# Nanobody variants against 5-hydroxyisourate hydrolase

The starting design is a nanobody that meets its target, 5-hydroxyisourate hydrolase, through all three CDR loops and part of its framework.

Target sequence: MSHVTTHVLDSVHGRPAAGLSVRLLHGDVEVATGVTDADGRVSSLGPDQLHEGTYQLVFATGAWFADRGIATFYPEVRIAFGVDGDPHYHVPLLLSPFGYSTYRGS

Starting nanobody: QWQLVESGGGLVQAGGSLRLSCTASGFTDRIFERAWYRQTAGNEREWVAFIDDGGITEYAKSVKGRFTISRDNAKNTVYLQMNSLKPEDTAVYYCATVVLDDSGRNMEFYWGQGTPVTVSS

Co-folded model of the target and the binder:
Amino acid sequence: MSHVTTHVLDSVHGRPAAGLSVRLLHGDVEVATGVTDADGRVSSLGPDQLHEGTYQLVFATGAWFADRGIATFYPEVRIAFGVDGDPHYHVPLLLSPFGYSTYRGS
Amino acid sequence: QWQLVESGGGLVQAGGSLRLSCTASGFTDRIFERAWYRQTAGNEREWVAFIDDGGITEYAKSVKGRFTISRDNAKNTVYLQMNSLKPEDTAVYYCATVVLDDSGRNMEFYWGQGTPVTVSS
Repeated sequence: MSHVTTHVLDSVHGRPAAGLSVRLLHGDVEVATGVTDADGRVSSLGPDQLHEGTYQLVFATGAWFADRGIATFYPEVRIAFGVDGDPHYHVPLLLSPFGYSTYRGS
Repeated sequence: QWQLVESGGGLVQAGGSLRLSCTASGFTDRIFERAWYRQTAGNEREWVAFIDDGGITEYAKSVKGRFTISRDNAKNTVYLQMNSLKPEDTAVYYCATVVLDDSGRNMEFYWGQGTPVTVSS
């Protein structure tokens, strides 16, 4: 299991967000990429162990909504988080065109 | 064990008002947001309005300014006040919530049974 995981729900349709591109960055350096599956998850989003530091998940929400004919305020969503010795980091996204939510998972 | 119960649907003339209610039970510590969706025959279910834990609301463009979502935490109930109703608002209205499992890694939409609303011209 990757050290970082995500789960994305599509609040417009009330279901997991499939086909959403996700990038994991350390600083400006891309560590991993993936695309959400039918359950709104990415099967492999980087290594099992990350070096300590500040990371971002970048969700390509603008392109995702555009492919579905939906206008959005968010060309992308970026969520910064710190990696600091915990065994796992879950960074989920509840996504709508004009709002989003995240929380600290486990 | 978990239940969402919608009420308040019915037949109303165009220009009229209805207030929908959604009462949740068994969800006391795992609900992130509550929302209303609607579905017409042959179409996908679409969102109508959201309210999050902090009281922030959002509305679909087609209903903004006419519909108001609110909640009463003491009753574990969300409301949808629907004013200036149009025939195109005719649909089955569903209440939904996002539930987390014990791991905190799995989010799922949980749905009510739906309450029909018909707006006649």

Numbering is sequential along each chain. In CDR3, R105 lies against target H88, H90 and S106, while M107 and F109 share target L9. F32 in CDR1 meets target L94 and Y103, CDR2 reaches target S96 and F98, and framework E44 forms a salt bridge with target R15.

All structures and outcomes here are computed rather than measured. Each trial mutates the template, the best nanobody so far, and is compared with it.

## Trial 1

How would you characterise the binding outcome of N106I/M107R/E108R?

Prediction: Greatly impaired binding. In the template, N106 hydrogen-bonds to target R41, M107 nestles among target H7, L9, P92 and Y103, and E108 grazes target L9. The variant cannot be placed reliably. Putting a charge in M107's largely nonpolar niche may be responsible, but no mutation is isolated.

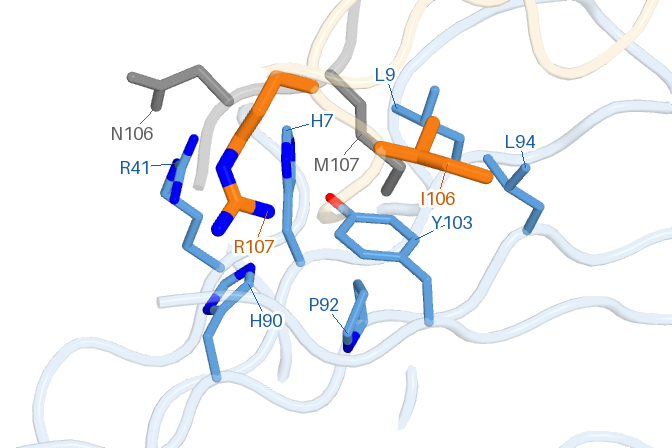
M107R and N106I overlaid on the template's pose near target H7, L9, R41 and Y103, with old side chains gray, new ones orange and target residues blue. Only one of the repeated predictions is pictured each time, with dashes for its possible hydrogen bonds; some don't hold up in repeat predictions, and the text doesn't count them.

## Trial 2

Does E58K do anything to binding at all?

Prediction: Yes, it weakens it. Both side chains rest against target F98, so the contacts do not explain the loss. This CDR2 site may disfavor a positive charge.

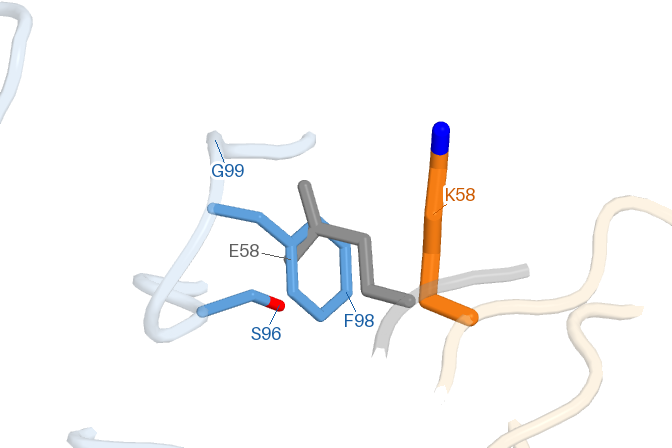
E58K beside target S96, F98 and G99.

## Trial 3

Is R105Q predicted to be the better binder here?

Prediction: No, it is worse. R105 lies against target M1, H88, H90 and S106 and hydrogen-bonds to the backbone of that serine. The glutamine variant has no dependable pose, leaving the cause unclear.

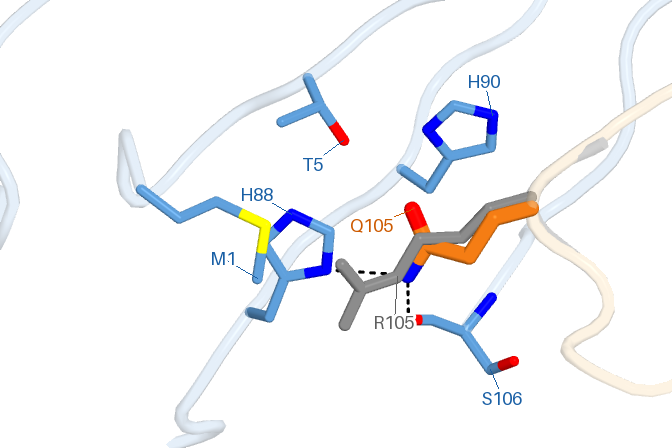
R105Q among target M1, H88, H90 and S106.

## Trial 4

What is the binding outcome of L100V?

Prediction: Improved binding, and L100V joins the template. Valine keeps leucine's contact with target Y103, while binder S103 gains a backbone-to-backbone hydrogen bond with target S106. The shorter side chain may let CDR3 settle more comfortably.

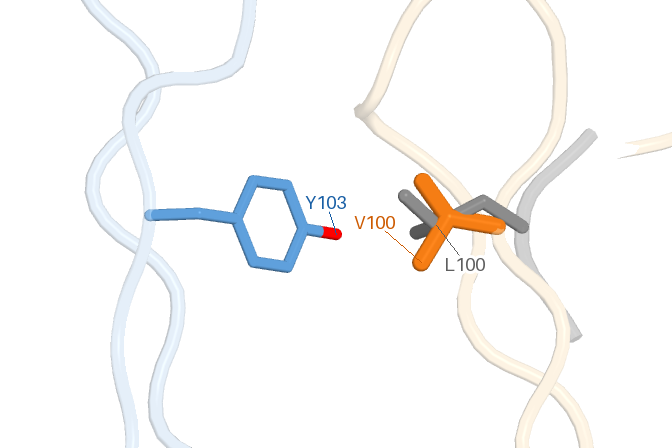
L100V against target Y103.

## Trial 5

Does F50Y affect binding at all?

Prediction: Not really, it is about neutral, so F50 stays. In CDR2, phenylalanine only brushes target S96, whereas tyrosine presses against it. The extra contact apparently offers little.

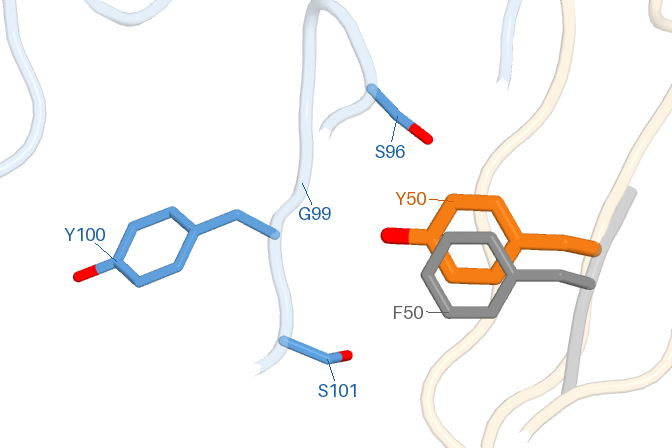
F50Y near target S96, G99 and S101.

## Trial 6

Is F32L expected to bind better than the template?

Prediction: Yes, and it is carried forward. F32 touches target L94, S101 and Y103, of which leucine keeps only Y103 in this model. Binder R105 also loses its contact with target M1 and a hydrogen bond to target H88. These losses do not explain the gain, though a smaller hydrophobic residue may fit CDR1's edge better.

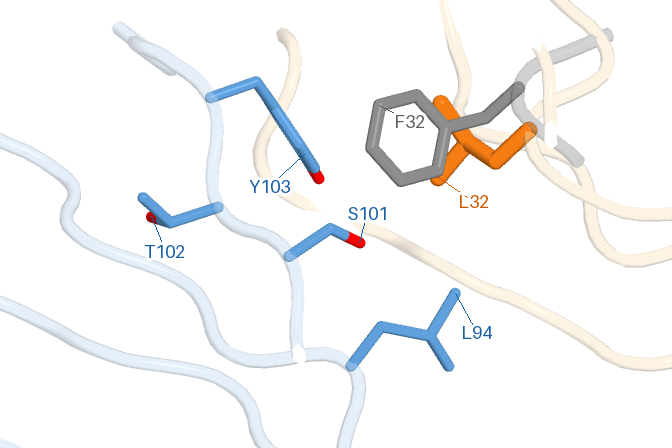
F32L beside target L94, S101 and Y103.

## Trial 7

How does binding fare with R34M/D52N/G104R?

Prediction: It improves, and all three mutations enter the template. Position 34 makes no lasting target contact before or after, and position 52 gains only a glancing one with target S101. G104's backbone hydrogen bond to target Y103 gives way to an arginine that lies against target G105 and hydrogen-bonds to target S106.

Elsewhere, binder E33 gains a hydrogen bond to target S11, and binder E58 to target S96 and the F98 backbone. Backbone bonds from binder S103 to target S106 and from binder R105 to target H7 disappear. Arginine's reach may help, but the credit cannot be divided.

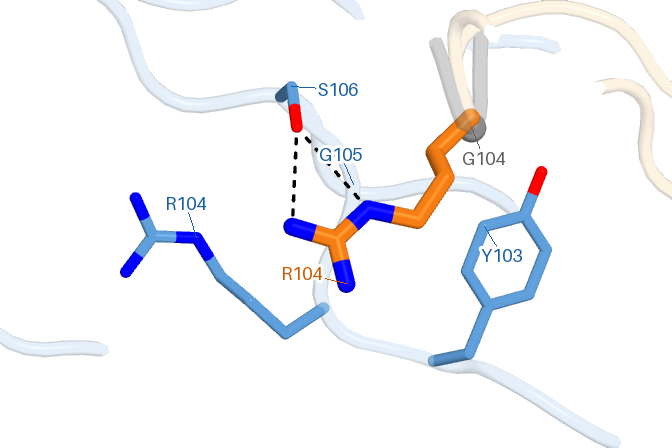
G104R alongside target Y103, G105 and S106.

## Trial 8

Does E33Y/V100L/R104G change binding?

Prediction: Yes, it weakens it. Y33 keeps the hydrogen bond to target S11 and contact with target L94, and L100 still meets target Y103. Glycine only skims target G105 and S106, which arginine engages, and binder V98 shifts from target L94 to L9. Undoing the favorable L100V plausibly contributes, as may losing the arginine.

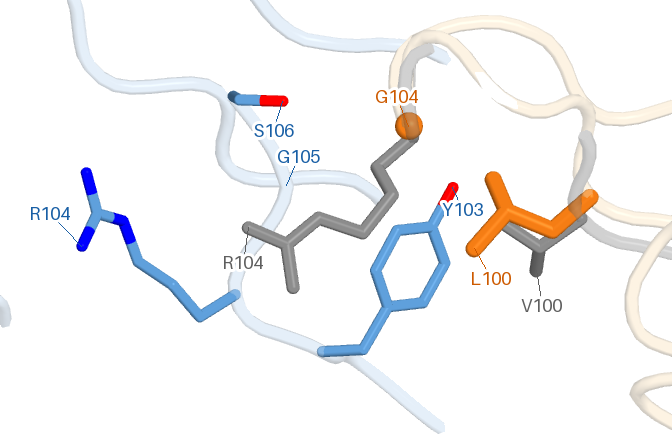
R104G and V100L near target Y103, G105 and S106.

## Trial 9

Is E58I/R104E/F109D predicted to be the better binder?

Prediction: No, it is far worse, with no reliable pose. In the template, E58 and R104 supply hydrogen bonds, and F109 covers target L9, G14 and R15. Isoleucine cannot make glutamate's side-chain bonds, and aspartate lacks the ring's broad nonpolar surface. Either could matter, as could the charge reversal at 104.

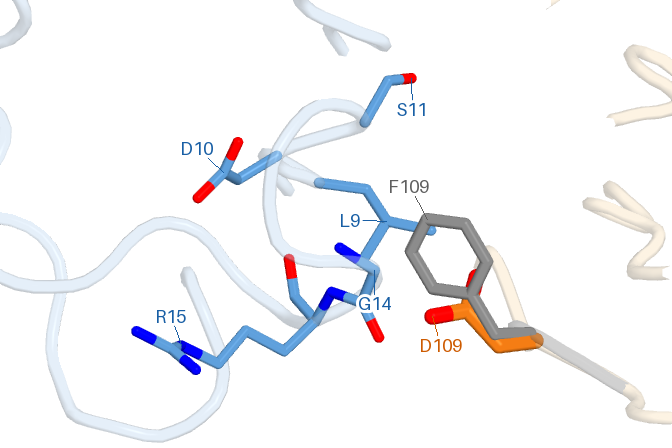
F109D overlaid on the template's pose beside target L9, G14 and R15.

## Trial 10

How would you characterise binding after E33V/V98G/M107F?

Prediction: Severely impaired. Template residues E33 and V98 both touch target L94, E33 bonds to target S11, and M107 fits against target H7, L9 and Y103. The variant's placement is uncertain. It may suffer from losing a polar group, removing the side chain at 98 or replacing flexible methionine with a rigid ring.

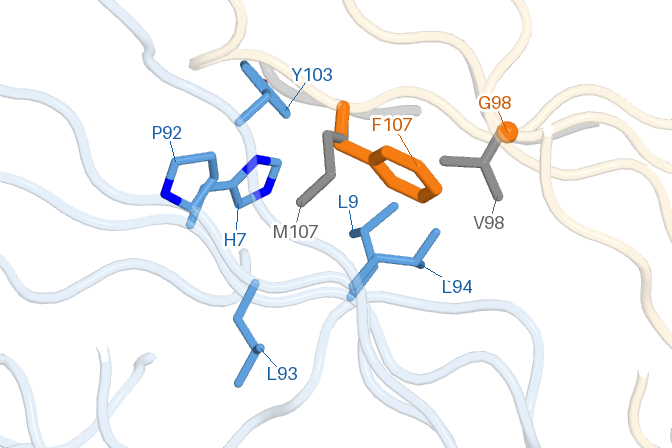
M107F and V98G overlaid on the template's pose near target H7, L9, L94 and Y103.

## Trial 11

Does E58R/R104W/F109G do anything to binding?

Prediction: Yes, it weakens it greatly, and no trustworthy pose emerges. The mutations replace E58 at target S96 and F98, R104 at target G105 and S106, and the ring over target L9, G14 and R15. These are the positions changed in trial 9, suggesting that at least one matters greatly.

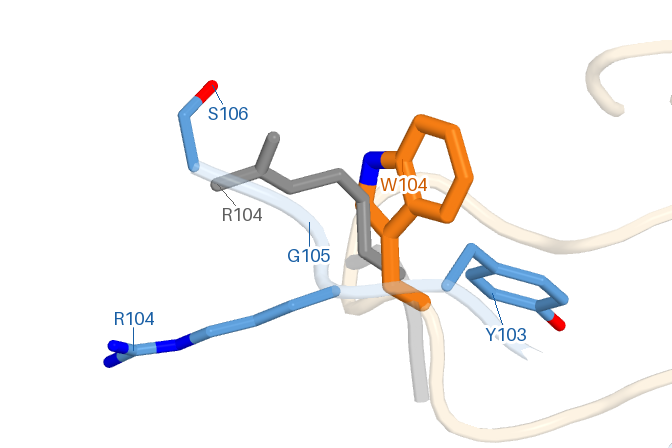
R104W near target Y103, G105 and S106.

## Trial 12

Is L32V/E58Q/R105P expected to outperform the template?

Prediction: No, it is far worse. V32 loses target Y103 and scarcely reaches target L94. Q58 still bonds to target S96 but trades target F98 for the G99 backbone. P105 retains a backbone bond to target R41 and contact with target H90, but loses the backbone bond to H90 and contacts with target H88 and S106. Proline's missing backbone NH is a plausible cause, though not an isolated one.

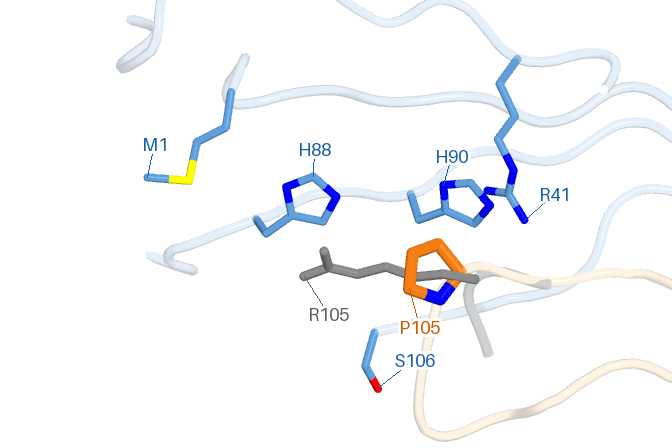
R105P among target R41, H88, H90 and S106.

## Trial 13

What is the binding outcome of R105E?

Prediction: Essentially unchanged binding, so R105 stays. Glutamate preserves the backbone bonds to target R41 and H90 and hydrogen-bonds to target H88 and S106. Positive charge therefore seems dispensable here, and glutamine's poorer result on an earlier template remains unexplained.

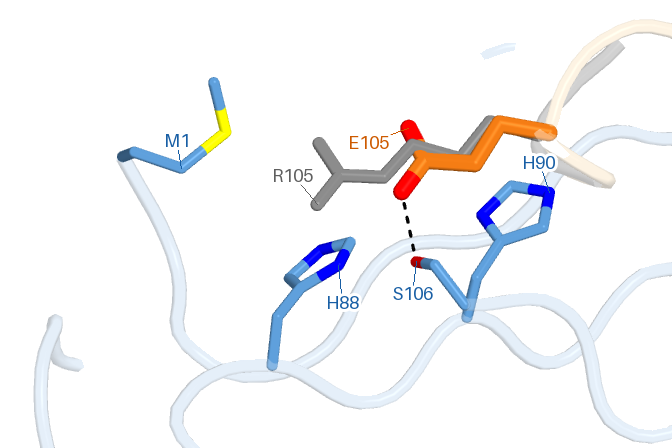
R105E beside target H88, H90 and S106.

## Trial 14

Does R105K make any difference to binding?

Prediction: Not really, and the template stands. Lysine keeps the backbone bonds and the packing against target H88, H90 and S106. Arginine's side-chain hydrogen bonds vanish, as does binder E33's bond to target S11, suggesting that these add little.

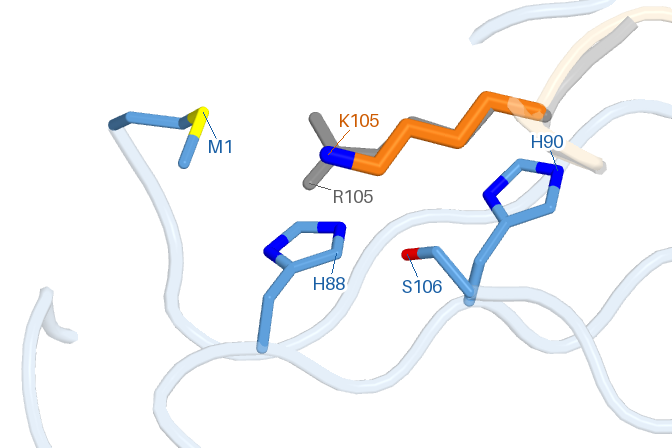
R105K beside target H88, H90 and S106.

## Trial 15

Is E33L predicted to be the better binder here?

Prediction: No, it is comparable, and E33 stays. Leucine gives up the hydrogen bond to target S11 but still rests against target L94. Nonpolar contact may be enough at this CDR1 position.

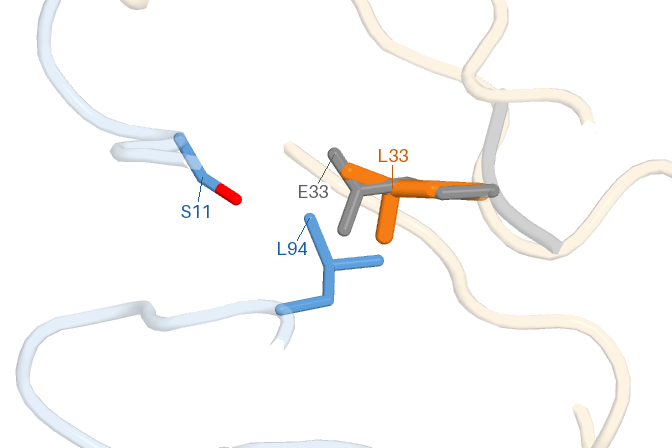
E33L near target S11 and L94.

## Trial 16

How does binding fare with N52H?

Prediction: It is about the same, so N52 stays. Asparagine grazes target S101, whereas histidine hydrogen-bonds to target S96, and binder F50 gains contact with target S11. The new bond may merely repay the cost of displacing water.

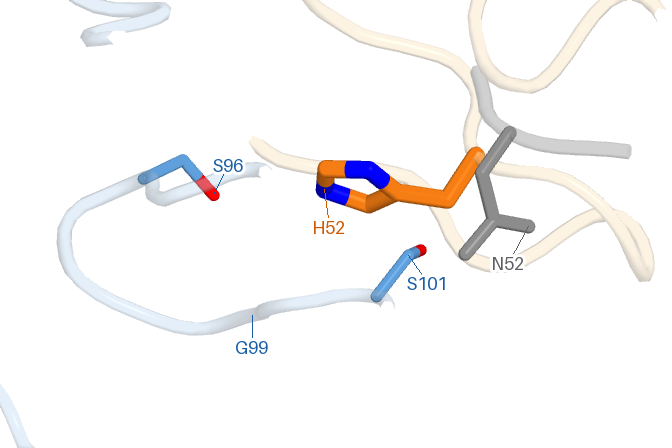
N52H near target S96, G99 and S101.

## Trial 17

Does N106D affect binding at all?

Prediction: Yes, it weakens it. Asparagine's hydrogen bond to target R41 becomes a salt bridge, aspartate also bonds to target H7, and binder F50 and M107 gain contacts. However, binder R105 loses its bonds to target R41 and H88, and binder R104 leaves target G105. The new charge pair may come at the expense of the neighboring CDR3 fit.

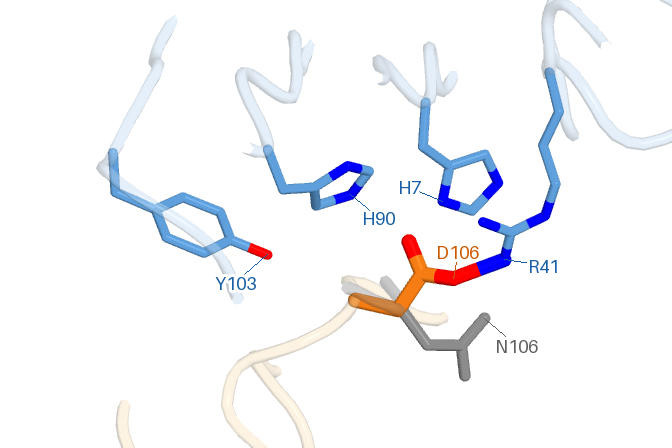
N106D among target H7, R41, H90 and Y103.

## Trial 18

Is F50L expected to bind better than the template?

Prediction: Yes, and it is kept. In this template, phenylalanine rests against target S96, while leucine only brushes target S11 and S96. The contacts do not explain the gain, although the neutral F50Y result also suggests that fuller contact here brings no benefit.

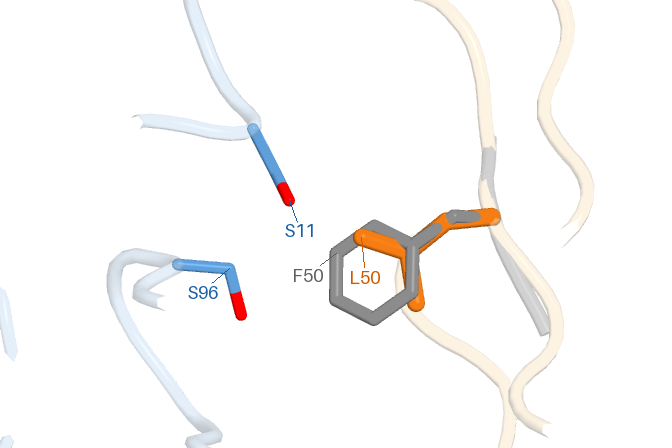
F50L near target S11 and S96.

## The best design and what the target wants

The trial 18 variant, F32L/R34M/F50L/D52N/L100V/G104R, ranks highest. It is predicted to bind far better than the starting design, with a confidently modelled interface.

Final nanobody: QWQLVESGGGLVQAGGSLRLSCTASGFTDRILEMAWYRQTAGNEREWVALINDGGITEYAKSVKGRFTISRDNAKNTVYLQMNSLKPEDTAVYYCATVVVDDSRRNMEFYWGQGTPVTVSS

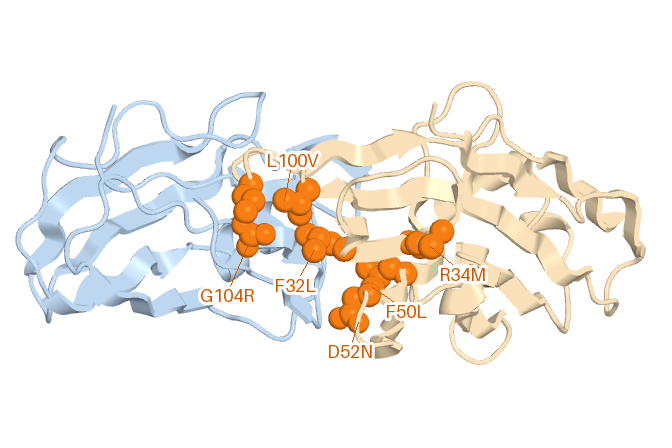
The final complex, with the target pale blue, the binder pale orange and side chains that differ from the start as orange spheres.

The predictions favor an interface built around CDR3. Position 105 makes backbone bonds to target R41 and H90 and accepts arginine, lysine or glutamate. Neutral N106 bonds to target R41, flexible M107 fits among target H7, L9 and Y103, and aromatic F109 covers target L9, G14 and R15. Arginine at 104 also appears suitable, although positions 104, 107 and 109 change only alongside others.

Around this core, the predictions favor modest aliphatic side chains: leucine at 32 and 50, and valine at 100. Glutamate at 58 suits target S96 and the F98 backbone, while positions 33 and 52 allow some variation. Framework Y37, E44, W47 and W111 contact the target stretch from S11 to R15 but remain untested.

The predictions argue against lysine at 58, glutamine at 105 and aspartate at 106. On the less direct evidence of combined mutations, they also disfavor proline at 105 and replacing M107 or F109. Extra contacts alone do not ensure better predicted binding.